Scientist: A tyrosine sits in a proline-flanked loop of our target, the DNA-binding protein G5P from a filamentous phage. What does a nanobody need to fit the surface around it?

The target sequence is: MIKVEIKPSQAQFTTRSGVSRQGKPYSLNEQLCYVDLGNEYPVLVKITLDEGQPAYAPGLYTVHLSSFKVGQFGSLMIDRLRLVPAK

The starting nanobody is: EVQLLESGGGEVQPGGSLRLSCAASGFTLSDYIMSWYRQAPGKQREWVSTISRGGTLYYAESVKGRFTISRDNAKNTLYLQMSSLRAEDTAVYYCATQKYTESSSYPKGTQYWGQGTLVTVKP

In silico complex, binder last:
Amino acid sequence: MIKVEIKPSQAQFTTRSGVSRQGKPYSLNEQLCYVDLGNEYPVLVKITLDEGQPAYAPGLYTVHLSSFKVGQFGSLMIDRLRLVPAK
Amino acid sequence: EVQLLESGGGEVQPGGSLRLSCAASGFTLSDYIMSWYRQAPGKQREWVSTISRGGTLYYAESVKGRFTISRDNAKNTLYLQMSSLRAEDTAVYYCATQKYTESSSYPKGTQYWGQGTLVTVKP
């Protein structure tokens, strides 16, 4: 399973906002985490939170299956990282 | 139904101590990640401390070494022991949890908050 850690310094999200090319305002809440991909060190990753989703509290998490989608050519792809607490 | 009720706030001199309590009902507190947050006037709510389901403790850098989070599973109560209090610790303190459903869909994290308890550290 893919292990993800939210560090104490990462307990909040940052809001990035602007106007799209079509002139629509947008607002995204982003939170940093560390993902263990099996390398020597975990890597810093930016998560885009779903609308209305609160920031993840610090702790250990795993990646929920809803994080994935199948692309138009059958490739397994990430839609958006979605985390659930580990024990 | 999930309910969280904070208590223990009050006025204190700098350097003083307070113990906050958060009584939980409608769920077993140790089954979930439990957190304390605070909101000072005119500021956004900020994370303070978390206790994981397995008992691992996490603290914001601004409170590390001064605050201790704990729980009493028999009383279904979360605590925040605060010491060496400073003026910048003045805030309404909230306990919180996010409940995740077991359904096959992603648990959309229903966030539950208490009503808050005011801590005022006199200048």

Colleague: Every structure here, and every gain, loss or tie, is estimated by computation rather than measured. Numbering runs sequentially along each chain, without an antibody scheme. Each variant is compared with the parent sequence, meaning the best design so far. The starting nanobody has no reliable predicted placement on G5P.

Scientist: What does R53W/S105Q do?

Colleague: It fares as poorly in silico as the parent sequence. With tryptophan in the binder's CDR2 loop and a longer polar side chain in CDR3, there is still no dependable interface.

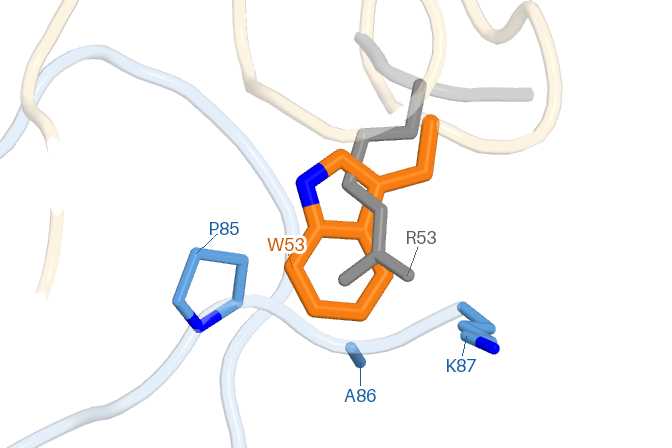
R53W is shown near target P85, A86 and K87, with the old side chain gray, the new one orange and target residues blue. In every panel, a dashed line is a polar contact in that particular model; the text goes by what most predictions agree on, which may be fewer bonds.

Scientist: And I33F/R53F?

Colleague: The result is a tie. Phenylalanines in CDR1 and CDR2 offer aromatic surface, but the binder's position stays uncertain.

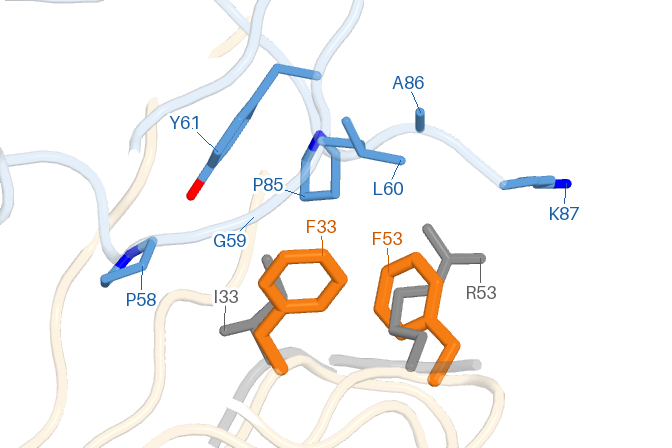
I33F/R53F is shown with target P58 to Y61 and P85 to K87.

Scientist: What about R53H alone?

Colleague: It makes no difference in silico. Exchanging the long, charged arginine for a compact polar ring leaves the complex unresolved.

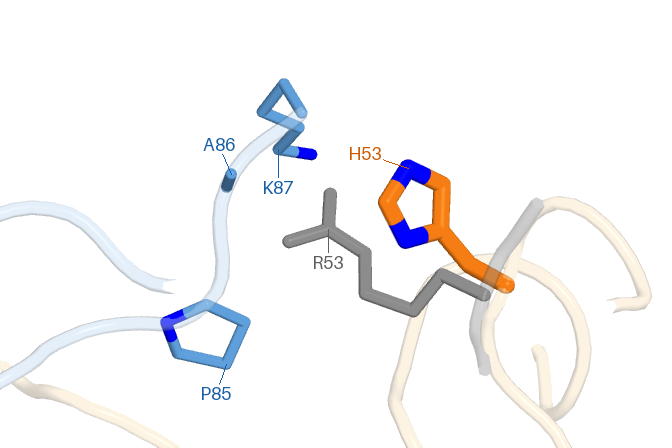
R53H is shown beside target P85, A86 and K87.

Scientist: How does R53S fare?

Colleague: It comes out level. Serine removes both bulk and charge without settling the binder, which suggests that arginine is not the sole obstacle.

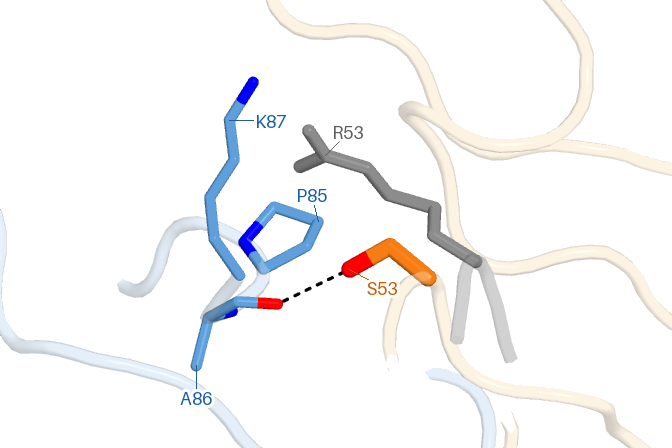
R53S is shown near target P85, A86 and K87.

Scientist: And R53M/Y58D?

Colleague: This variant matches the parent sequence's poor showing. CDR2 gains a flexible nonpolar side chain and trades a ring for an acid, with no trustworthy contacts to interpret.

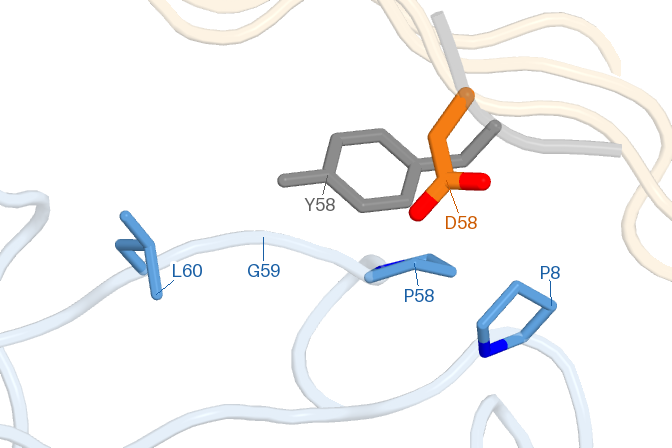
Y58D is shown with target P8, P58, G59 and L60.

Scientist: What happens with R53I/K99R/Y100V?

Colleague: The prediction is no better or worse. Branched nonpolar residues at binder positions 53 and 100, with positive charge retained at 99, give no clear placement. The starting design remains the parent sequence.

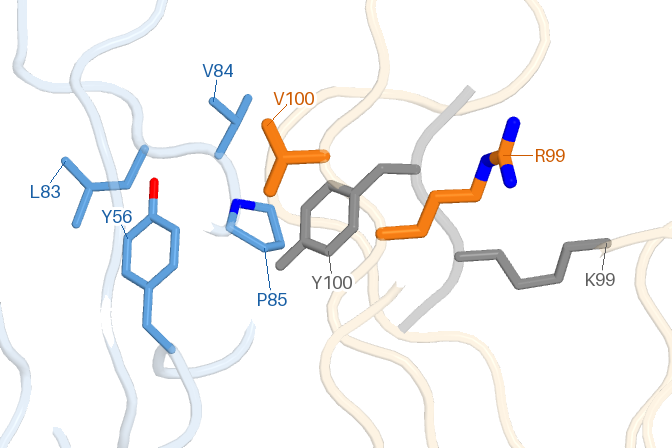
K99R/Y100V is shown with target Y56, L83, V84 and P85.

Scientist: And Y100F/G109L/T110I?

Colleague: It outperforms the parent sequence by a wide margin in silico, and all three CDR3 mutations carry forward. The binder now has a well-defined position. Its F100 rests against the target's loop tyrosine, Y56, and strand residues V84 and P85. Its L109 meets target P54 and Y56, while its I110 makes no lasting contact. Covering this largely nonpolar patch with phenylalanine and leucine plausibly explains the gain, though no mutation can be credited individually.

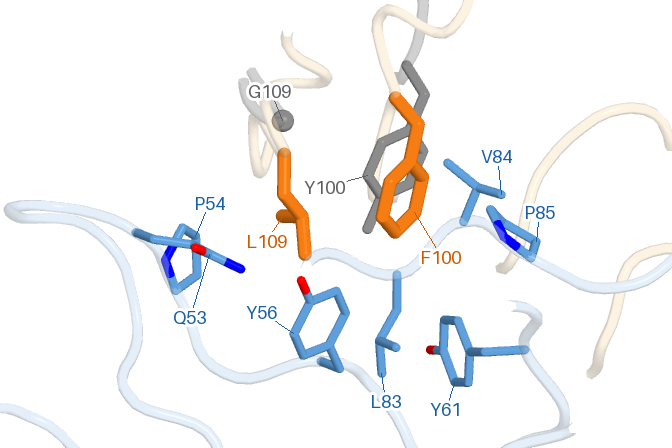
Y100F/G109L is shown with target residues including P54, Y56, V84 and P85.

Scientist: What does S104M/Q111V do?

Colleague: It underperforms in silico. In CDR3, position 104 still only grazes target H64, and 111 still lies against target P54. Binder Q98 trades a hydrogen bond to the target's A55 backbone for one to Y61, and the backbone of binder S103 gains one to target H64. These exchanges don't clearly explain the decline.

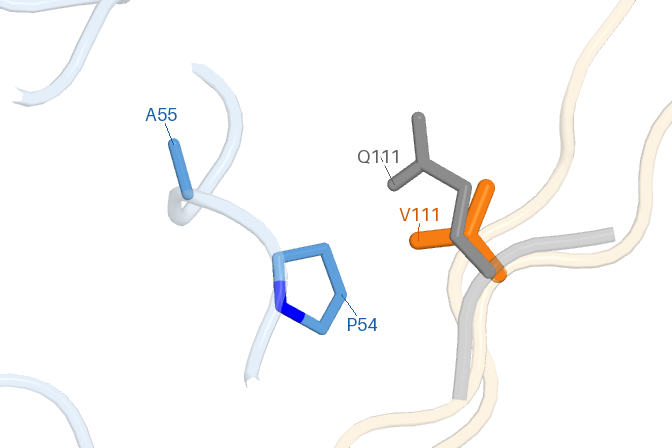
Q111V is shown beside target P54 and A55.

Scientist: How about T50D/R53M/E102L?

Colleague: That variant underperforms the parent sequence. Binder R53 donates a hydrogen bond to the backbone of target A86; methionine cannot, and instead leans on target P85 and K87. Binder position 50, in CDR2, contacts target P58 more fully, and L102 in CDR3 brushes target H64. Binder Y106 gains contact with target S66 but loses its hydrogen bond to the target's own D50. The added packing may not repay the lost bonds.

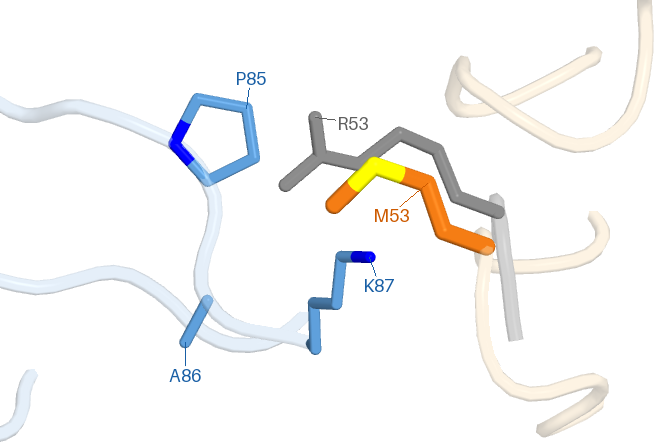
R53M is shown with target P85, A86 and K87.

Scientist: And T50S/Q98Y?

Colleague: It roughly ties in silico and is not kept. Binder S50 hydrogen-bonds to the backbone of target P58, a residue that threonine only skims. Binder Q98 bonds to the target backbone at A55 and A57; tyrosine keeps the A55 bond and lies against P54 and Y56. The binder shifts, bringing its I33 against target G59 and its W47 against target A57, while its S52 bonds to the target's L60 backbone. However, its R53 loses the A86 bond, and its F100 leaves target Y56 and P85. Gains and losses appear to cancel.

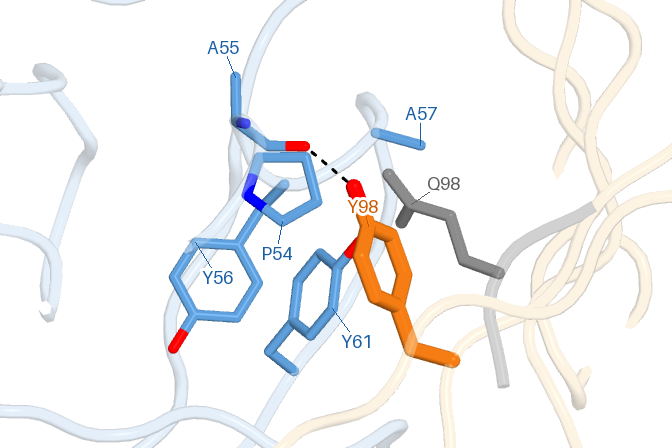
Q98Y is shown with target P54 to A57 and Y61.

Scientist: What comes of L57T?

Colleague: It slightly outperforms the parent sequence and takes its place. Neither leucine nor threonine at this CDR2 position touches the target consistently, so contacts don't account for the small computed gain.

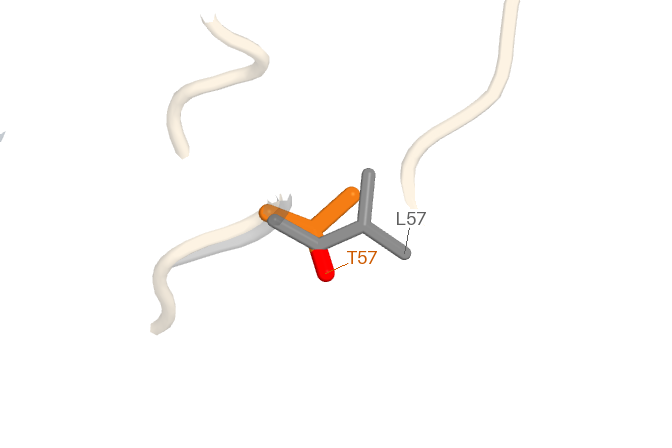
L57T is shown with no target residue close enough to draw.

Scientist: And Q98E/P107L?

Colleague: In silico, it underperforms badly. Binder E98 loses both hydrogen bonds to the target's A55 and A57 backbone and hardly reaches A57. Glutamine's amide can donate hydrogen bonds, whereas charged glutamate only accepts them and is costly to bury. In the same CDR3 loop, L107 keeps proline's contacts with target H64 and V84 and adds R82. Binder E102 gains packing and a hydrogen bond with target H64, but binder F100 and Y106 lose target Y56 and R82, respectively. I suspect the glutamate, although the pair isn't separated.

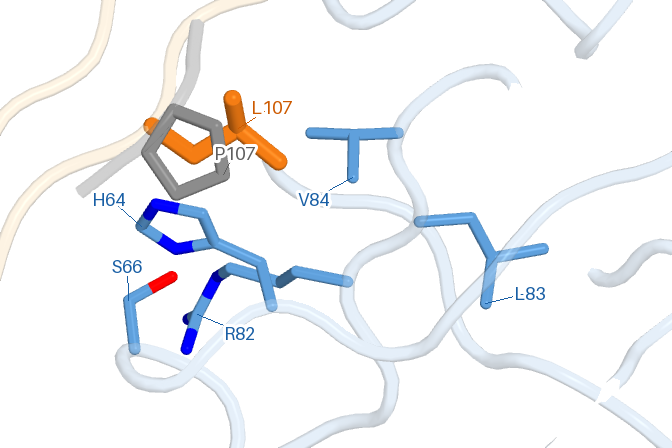
P107L is shown with target H64, S66 and R82 to V84.

Scientist: What about Q98V/L109M?

Colleague: This pair underperforms the parent sequence. Valine's side chain cannot hydrogen-bond, and binder position 98 loses its hold on the target loop. Binder M109 retains target P54 and Y56 and adds Q53, and binder Y106 gains a hydrogen bond to target R82, but binder F100 parts from Y56. Both variants that drop the two backbone bonds at 98 do worse, whereas the tyrosine variant keeps one and ties. That suggests these bonds matter, though each variant carries a second mutation.

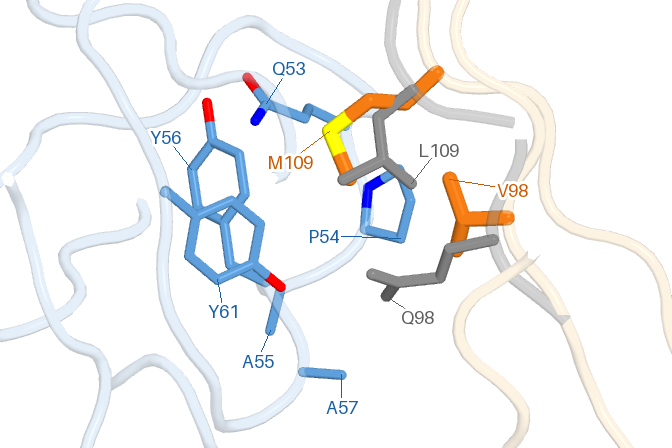
Q98V/L109M is shown with target Q53 to A57 and Y61.

Scientist: How does P107V/K108S fare?

Colleague: By a small margin it outperforms in silico, becoming the parent sequence. Binder V107 keeps target H64 and V84 and also reaches R82, while position 108 has no stable contact before or after. Binder E102 gains contact with target V84, and binder Y106 loses R82. Valine may fit this patch a little better, but leucine reaches the same residues in a much poorer variant, and removing the lysine could also contribute.

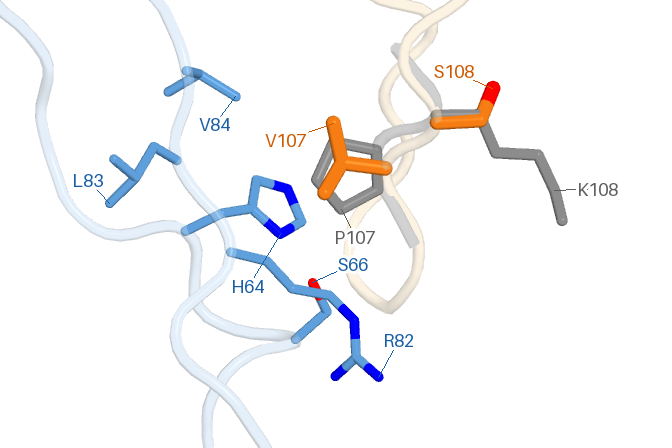
P107V/K108S is shown with target H64, S66 and R82 to V84.

Scientist: And R53I/S104G?

Colleague: Performance is about unchanged, so the parent sequence stays. Binder I53 still rests on target P85 but lacks the A86 bond, and binder G104 gives up serine's faint contact with target H64 and L65. Binder E102 and V107 lose target V84 and R82, respectively, and binder S103 loses its backbone bond to H64. The contacts don't reveal why these losses cost so little.

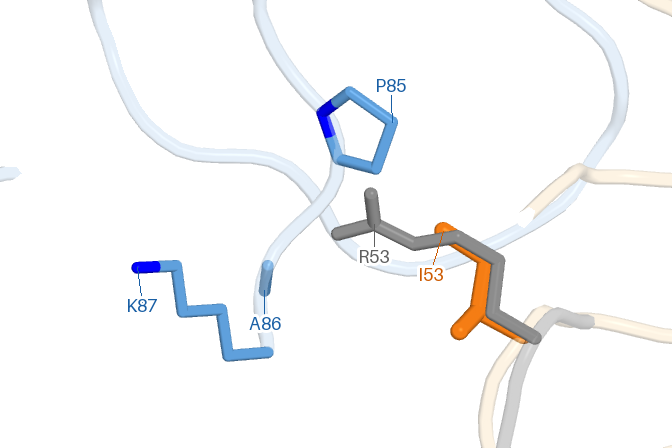
R53I is shown near target P85, A86 and K87.

Scientist: Which design is best overall?

Colleague: The one carrying L57T/Y100F/P107V/K108S/G109L/T110I, which far outperforms the start in silico and has a confidently predicted interface.

Its sequence is: EVQLLESGGGEVQPGGSLRLSCAASGFTLSDYIMSWYRQAPGKQREWVSTISRGGTTYYAESVKGRFTISRDNAKNTLYLQMSSLRAEDTAVYYCATQKFTESSSYVSLIQYWGQGTLVTVKP

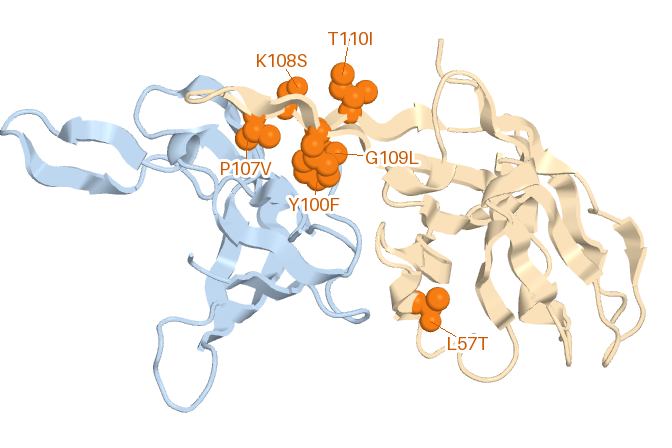
The whole final complex is shown with the target pale blue, the binder pale orange and side chains that differ from the start as orange spheres.

Scientist: So what does this target want from a binder?

Colleague: The predictions favor nonpolar CDR3 side chains around target Y56: phenylalanine at binder position 100, spanning Y56, V84 and P85, and leucine at 109, covering Q53, P54 and Y56. Beside them, they favor a neutral hydrogen-bond donor such as binder Q98, which engages the target backbone at A55 and A57. Support is weaker for valine at 107, against target H64, R82 and V84.

Around that core, binder I33 meets target Y61 and P85, framework W47 meets target P8, A11 and P58, and binder Y58 meets target P58 and G59. Binder R53 bonds to the target's A86 backbone, though that bond appears dispensable.

The predictions argue against an acid or a small nonpolar residue at 98, and against relying on position 53 to create an interface. They also give little reason to trade backbone hydrogen bonds for extra packing.